# Interface mutations in an antibody Fv against a plasmid stabilization protein

The starting design is an antibody Fv whose loops sit against a helical region of a bacterial plasmid stabilization protein. All structures and binding effects here are model predictions, and experiments might show otherwise.

Target: MGRGSATAPGGIPRGPRPRSSGGRSTRESGTTFPVIPITYHEAAETELLNEIGYLELRAPGLGRRFYVEVRRAERLIAQFPESAEEIRPGIRKRILRKFRYSLIYSREADSVLILAVAHHSRRPEYWVGRVRNNDKETKGGA

Starting design: VH: EVQLQQSGTVLARPGASVKMSCEASGYTFIISTLHWVKQRPGQGLEWIGAIFHPNGRTSYIQKFKGKAKLTAVTSTTSVYMELSSLTNEDSAVYYCTLVDFFSDAMYWGQGTLVTVSA VL: EIVLTQSPVTLSVTPGDSVSLSCRASRDVSNYLHWFQQTSHESPRLLIKYADQLESGIPSRFSGSGSGTDFTLSINSVETEDFGMYFCQQPKEYPLTFGGGTKLEIK

Folding the sequences together gives this model.
Amino acid sequence: MGRGSATAPGGIPRGPRPRSSGGRSTRESGTTFPVIPITYHEAAETELLNEIGYLELRAPGLGRRFYVEVRRAERLIAQFPESAEEIRPGIRKRILRKFRYSLIYSREADSVLILAVAHHSRRPEYWVGRVRNNDKETKGGA
Amino acid sequence: EVQLQQSGTVLARPGASVKMSCEASGYTFIISTLHWVKQRPGQGLEWIGAIFHPNGRTSYIQKFKGKAKLTAVTSTTSVYMELSSLTNEDSAVYYCTLVDFFSDAMYWGQGTLVTVSA
Amino acid sequence: EIVLTQSPVTLSVTPGDSVSLSCRASRDVSNYLHWFQQTSHESPRLLIKYADQLESGIPSRFSGSGSGTDFTLSINSVETEDFGMYFCQQPKEYPLTFGGGTKLEIK
């Protein structure tokens, strides 16, 4: 991740396609350890950038505020991966504060995979094609 | 140091189109918004529109919808503006500016002079 | 569209004078107002962002104040390099808009 690639490891998409993304402080309530890595499905990375751009061009700075809230939600997921509402077996939804979006994610063996950055007006489960089958993803879901 | 380099002076005839460029050096185009601003000789600044570089999404002031077209190539630091159906009123200096998404630091290009004459 | 009205249109002063430039917005923009300087034949440069935040590298003789609809740029003890045009801009909402400018000229 480059310097301007604000969130490559945790916020900006890093799917199998070259997209860069920078980190934030992990100190939210003191010392919680360990913290599970967050990764993004390629389509979710694309959604993140598209929604940031949409919001930023609706009002200056709005995309940045959205991004800050996405990063906050990621930290909560990394710290408490089973606290969000389970909407399908193994798949959870974290509602963002202040924005009509949710992060849809699955718990993987070593990480959390963000499946979608979903606006609340989208068709429920439009992201279902991104869910990996047993054991491991075997099809392109990008 | 961040610098915005704009393409050179354009002489054009009425009715033609012109495409001008703005290229950043010393800056990684990861997340930024670029804006274009018009200044006619001896006059003030007029905002044309903006482009969110990572995905090419744009916003324009109504006067320039259909007149200006902003594009970006996401794999480079280059942004473009095309002006169509040129008239004498389009003779101006056109500036590009870059606003860093996180810091709000602002950078200005040197301007591109467009002269439209018969 | 938010209209910004700057006054006066022209200020003629002697170096060393202190001056204030006004910008009035047609609607509440909170603290979302920037000030730019443009000296002859150069690109504008940002002086003040968000009404009162001095941009890095700008001399401390420049300051901004105001909120809502009425804003002021102040220059304490004008220096010869300060002569030129000054524009306000609102970054609160699209379309972004500029004021018509105030020309600061030597008397």

Numbering is sequential along each chain. Binder residues are marked heavy or light, and unmarked residues belong to the target.

CDR-H2 lies along the target helix spanning L49 to L57, with heavy F52 against I52, G53 and L57. CDR-H3 reaches the next helix around R64 and Y67, and light Y94 covers the turn between them. Heavy I31 touches I12 in an N-terminal loop. This design is the initial running best.

## 1. Heavy F52->L + light Y94->D

Heavy F52 packs against I52, G53 and L57, and light Y94 against L57, A59 and P60. Relative to the running best, the mutations are predicted to make the Fv a far poorer binder. No reliable pose emerges. Losing both rings probably uncovers a largely nonpolar surface, although their contributions cannot be separated.

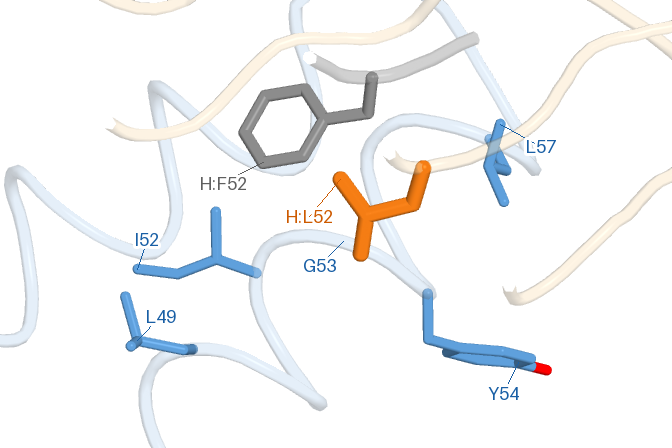
Heavy F52->L beside target I52, G53 and L57, with the old side chain gray, the new one orange and target residues blue. The close-ups each come from a single predicted structure, whose polar contacts are dashed; some don't hold up in repeat predictions, and the text doesn't count them.

## 2. Heavy F52->M + heavy F101->Y

Heavy F52 rests on the first helix. Heavy F101, in CDR-H3, contacts I52, E56, G63, R64 and Y67, and its backbone hydrogen-bonds to R64. The pair is classed as strongly affinity-reducing in the prediction, with no dependable pose. Methionine may replace a flat ring poorly, or the tyrosine hydroxyl may not fit between the helices.

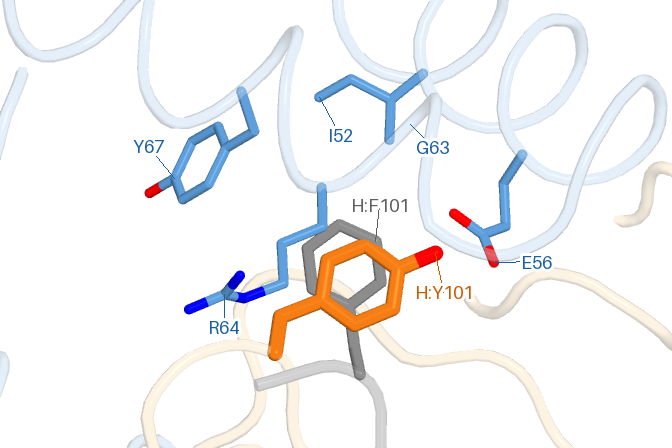
Heavy F101->Y with target I52, E56, G63, R64 and Y67.

## 3. Light E93->F + light L96->V

Both CDR-L3 residues only graze P60. Predicted affinity is lower than for the running best. Light F93 remains marginal and the shorter light V96 loses contact, while heavy I31 and heavy F102 gain P13. These small changes do not clearly explain the decline.

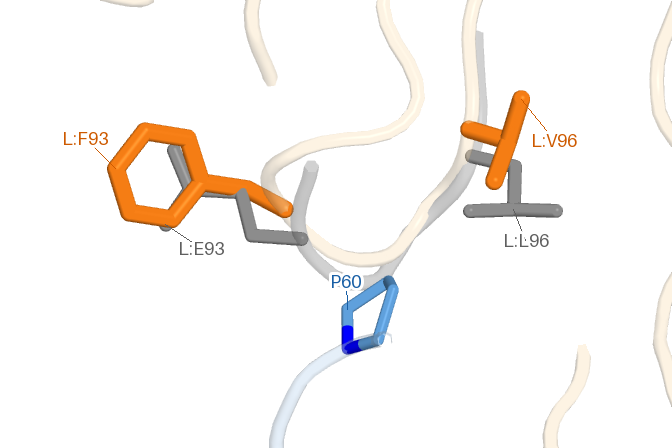
Light E93->F + light L96->V near target P60.

## 4. Heavy I30->F + heavy T33->Y

In CDR-H1, heavy I30 has no stable target contact and heavy T33 brushes E56 and L57. The mutations yield a poorer predicted binder. Heavy F30 skims G15, L49 and Y67, while heavy Y33 hydrogen-bonds to the I52 backbone and packs against E56 and L57. The pose shifts, separating heavy F52 from L57 and heavy F101 from E56, so the added bulk may displace existing packing.

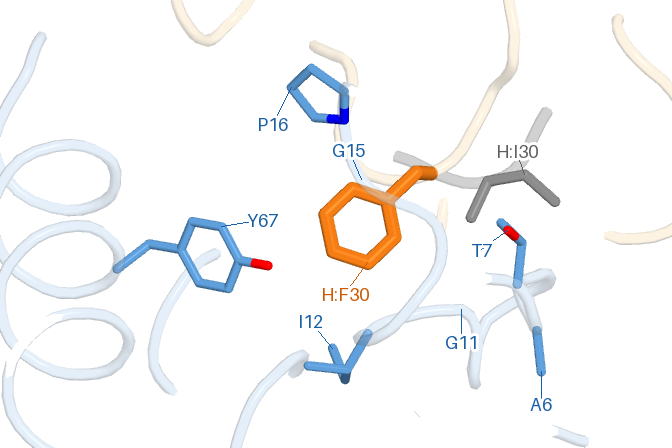
Heavy I30->F with target residues including I12, G15, P16 and Y67.

## 5. Heavy D104->Y + light P91->D

Heavy D104 forms a salt bridge with R64, and light P91 lightly touches P60. The prediction classes this pair as roughly affinity-neutral, and it is not retained. Heavy Y104 lies against R64 and light D91 against P60, while heavy F52 gains L49 and heavy S59 gains L57. Either this packing offsets the lost salt bridge or the bridge contributes little.

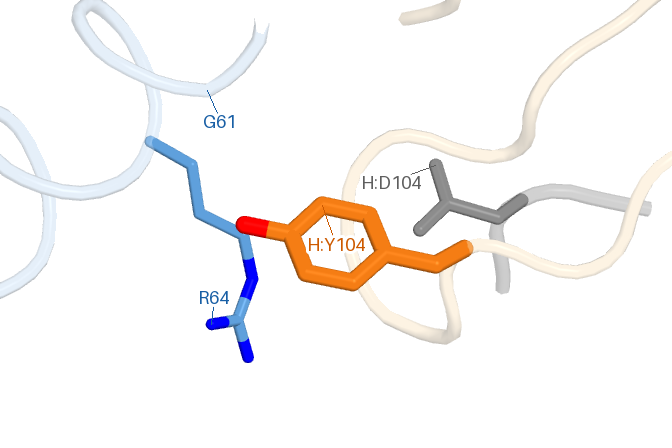
Heavy D104->Y with target G61 and R64.

## 6. Heavy D104->T + light Y94->R

Heavy D104 pairs with R64, and light Y94 covers L57, A59 and P60. Computed affinity falls below that of the running best. In a shifted pose, heavy T104 barely reaches R64 and light R94 only brushes L57 and R58, though other residues gain P13 and L49. Given trial 5, the lost ring is the likelier cause, perhaps compounded by a positive charge near R58.

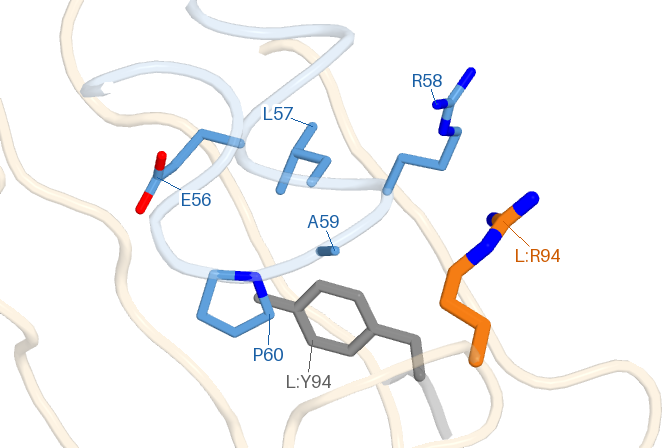
Light Y94->R beside target E56 through P60.

## 7. Heavy I30->S + light Y94->W

Heavy I30 makes no lasting contact, whereas light Y94 lies over the turn. This variant is modelled as a poorer binder than the running best. The pose moves, heavy S30 grazes R14, and light W94 packs along L57 through P60, hydrogen-bonding to the E56 and L57 backbones. These richer contacts do not account for the result.

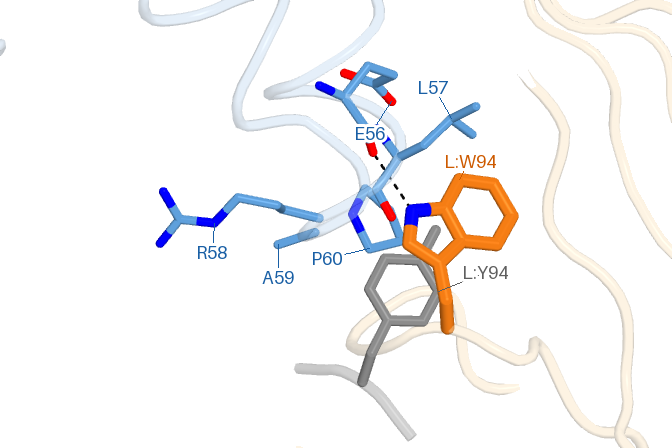
Light Y94->W beside target E56 through P60.

## 8. Heavy F52->I + light Y94->A

The original rings flank L57, with heavy F52 also on I52 and G53 and light Y94 on A59 and P60. The predicted effect is strongly affinity-reducing, and no credible pose is found. Both replacements are nonpolar, suggesting that size and shape matter at one or both sites.

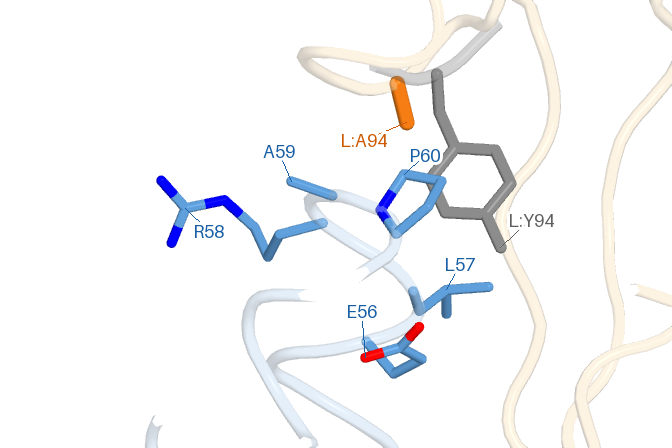
Light Y94->A beside target E56 through P60.

## 9. Heavy D104->S + light E93->Y

Heavy D104 supplies the salt bridge to R64, and light E93 sits at the edge of P60. Predicted affinity is similar to that of the running best, which stays unchanged. Heavy S104 and light Y93 only graze those same partners, while heavy I30 gains P13 and heavy F101 loses E56. The salt bridge again appears dispensable.

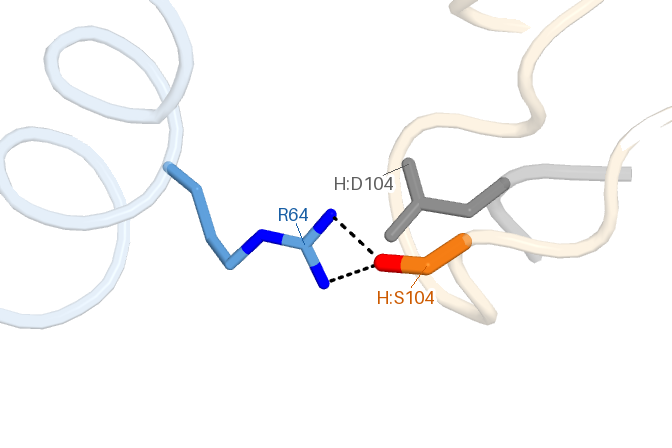
Heavy D104->S beside target R64.

## 10. Heavy F101->Y + light Y94->R

Heavy F101 sits between the helices, touching I52, E56, G63, R64 and Y67, while light Y94 covers the connecting turn. Together the mutations make a far poorer predicted binder, without a reliable pose. Light R94 still allowed a pose in trial 6, so suspicion falls on heavy Y101, whose hydroxyl may be crowded or buried without a partner.

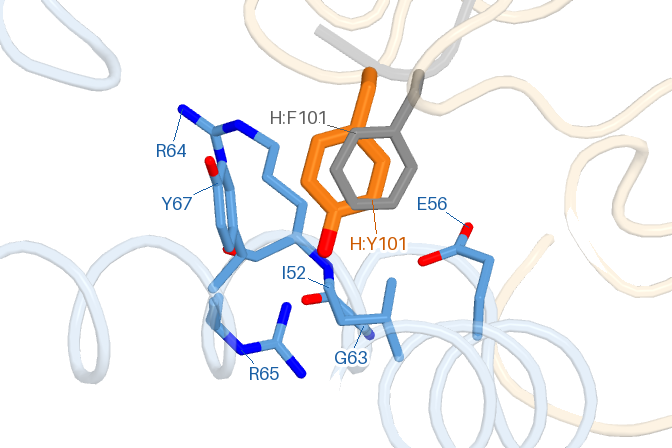
Heavy F101->Y with target I52, E56, G63, R64, R65 and Y67.

## 11. Heavy V99->Y + heavy F101->L

Heavy V99 has no persistent target contact, while heavy F101 spans from I52 and E56 to G63, R64 and Y67. The pair is classed as affinity-enhancing in the prediction and becomes the running best.

Heavy Y99 brushes E56 and R64. Heavy L101 gives up I52 and Y67 but keeps the other contacts, including its backbone hydrogen bond to R64. As the pose shifts, heavy I31 gains I52, heavy D104 packs against R64, and light Y94 hydrogen-bonds to the E56 backbone. The smaller leucine may let neighboring loops settle better, although neither mutation is tested alone.

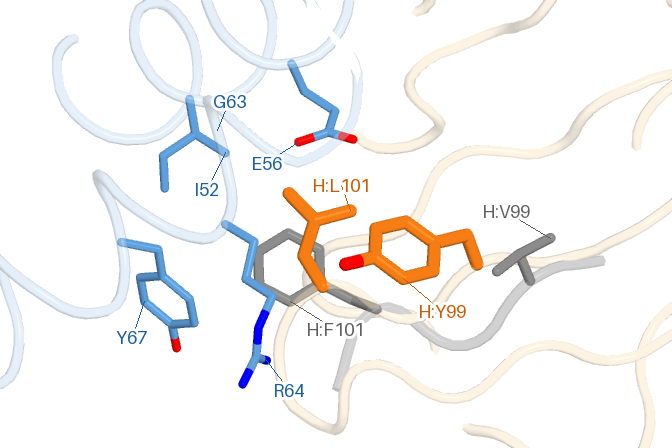
Heavy V99->Y + heavy F101->L with target I52, E56, G63, R64 and Y67.

## 12. Heavy F29->V + heavy F52->V

Heavy F29 has no stable target contact, and heavy F52 packs on I52, G53 and L57. Predicted affinity is far lower than for the new running best. Heavy V29 stays off the target, and heavy V52 keeps G53 and L57 but loses I52. The shifted pose also separates heavy N55 from N50 and removes heavy L101 packing on G63 and R64. The ring at heavy 52 probably helps seat the interface, though heavy F29 may also support its own loop.

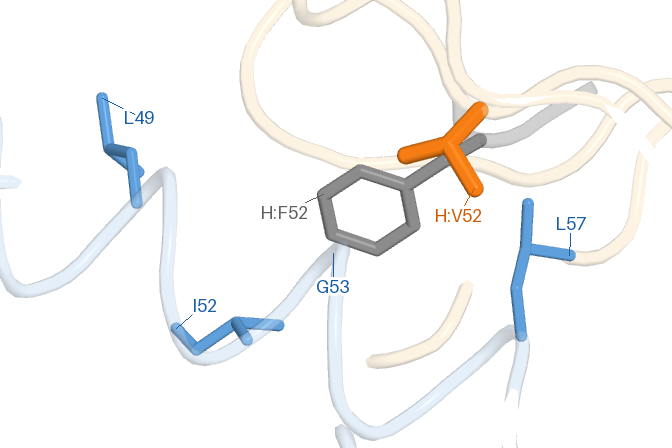
Heavy F52->V with target L49, I52, G53 and L57.

## 13. Heavy I30->R + heavy N55->T

In the running best, heavy I30 grazes M1 and heavy N55, in CDR-H2, hydrogen-bonds to N50. The mutations are predicted to make a better binder and are carried forward. The pose adjusts, with heavy R30 brushing P13, heavy T55 packing against L49 and N50, and heavy F102 gaining R71. Threonine's methyl group may suit the surface beside L49, but either mutation could be responsible.

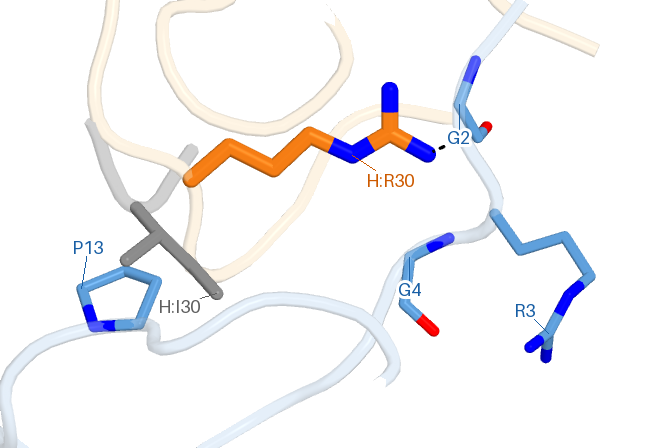
Heavy I30->R near target G2, R3, G4 and P13, with the old binder superimposed on the new pose.

## 14. Heavy I31->T + heavy Y99->D

Heavy I31 now packs against L49, I52 and Y67, and heavy Y99 lightly touches E56 and R64. The computed effect is affinity-reducing. Heavy T31 only skims L49, and heavy D99 loses contact. In the altered pose, heavy F52 gains L57, but heavy S59 loses L57, heavy L101 loses G63 and heavy F102 loses R71. Threonine probably covers the hydrophobic patch less well, and E56 may repel aspartate.

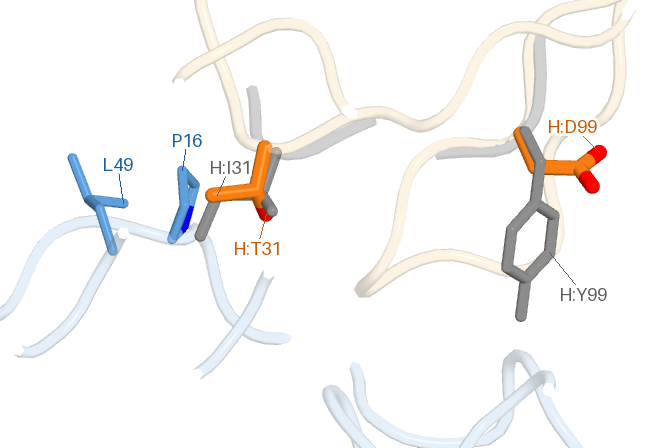
Heavy I31->T + heavy Y99->D with target P16 and L49, the old binder superimposed on the new pose.

## 15. Heavy R57->Q + light P91->V

Heavy R57 lies against Y54 and L57, and light P91 grazes P60. Predicted affinity is about level with the running best, so the pair is not kept. With a shift in pose, heavy Q57 contacts G53 and hydrogen-bonds to the N50 backbone, while light V91 stays marginal. One set of contacts apparently substitutes for another.

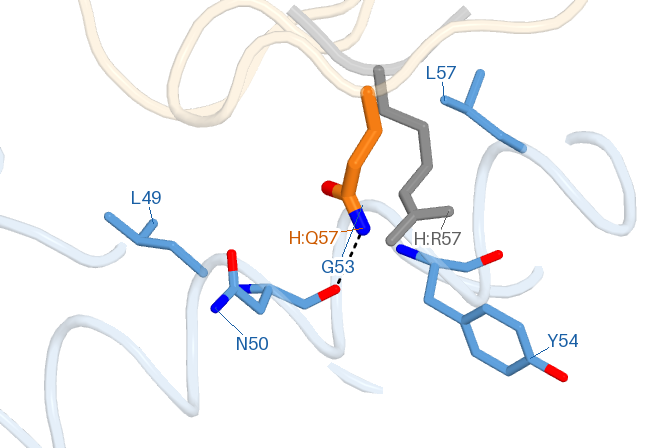
Heavy R57->Q with target L49, N50, G53, Y54 and L57.

## Overall best design

The best design comes from trial 13 and carries heavy I30->R + heavy N55->T + heavy V99->Y + heavy F101->L. It is predicted to bind far better than the start, with a confidently modelled interface.

Final design: VH: EVQLQQSGTVLARPGASVKMSCEASGYTFRISTLHWVKQRPGQGLEWIGAIFHPTGRTSYIQKFKGKAKLTAVTSTTSVYMELSSLTNEDSAVYYCTLYDLFSDAMYWGQGTLVTVSA VL: EIVLTQSPVTLSVTPGDSVSLSCRASRDVSNYLHWFQQTSHESPRLLIKYADQLESGIPSRFSGSGSGTDFTLSINSVETEDFGMYFCQQPKEYPLTFGGGTKLEIK

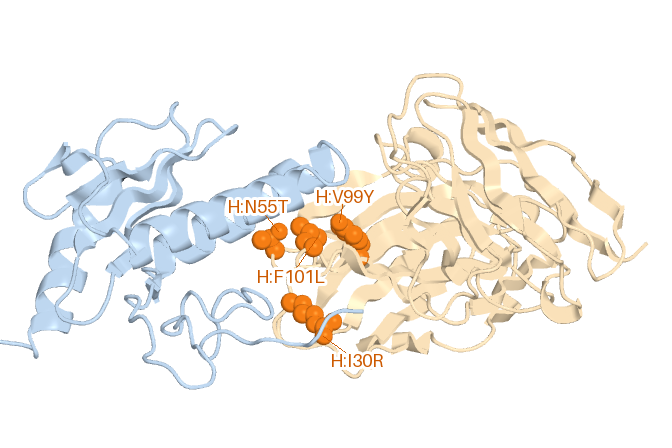
The final complex, with the target pale blue, the binder pale orange and side chains that differ from the start as orange spheres.

## What the target wants from a binder

The predictions favor nonpolar packing across both helices and their connecting turn, although paired mutations leave individual contributions uncertain. On the first helix, they favor phenylalanine at heavy 52 over I52 and G53, with hydrophobic heavy I31 against L49, I52 and Y67. Heavy T55 beside L49 is preferred in combination with heavy R30.

Between the helices, they favor leucine at heavy 101, paired with heavy Y99. Heavy L101 and heavy F102 both hydrogen-bond to R64 through their backbones, and the heavy F102 ring, never varied, reaches R14 through P16, Y67 and R71. At the turn, tyrosine at light 94 fares best, covering L57 through P60.

Heavy 57, heavy 104 and light 91 appear tolerant, and a salt bridge to R64 seems optional. The predictions argue against aliphatic replacements at heavy 52, tyrosine at heavy 101, small or charged residues at light 94, polar residues at heavy 31 and 99 together, and added CDR-H1 bulk that displaces existing packing.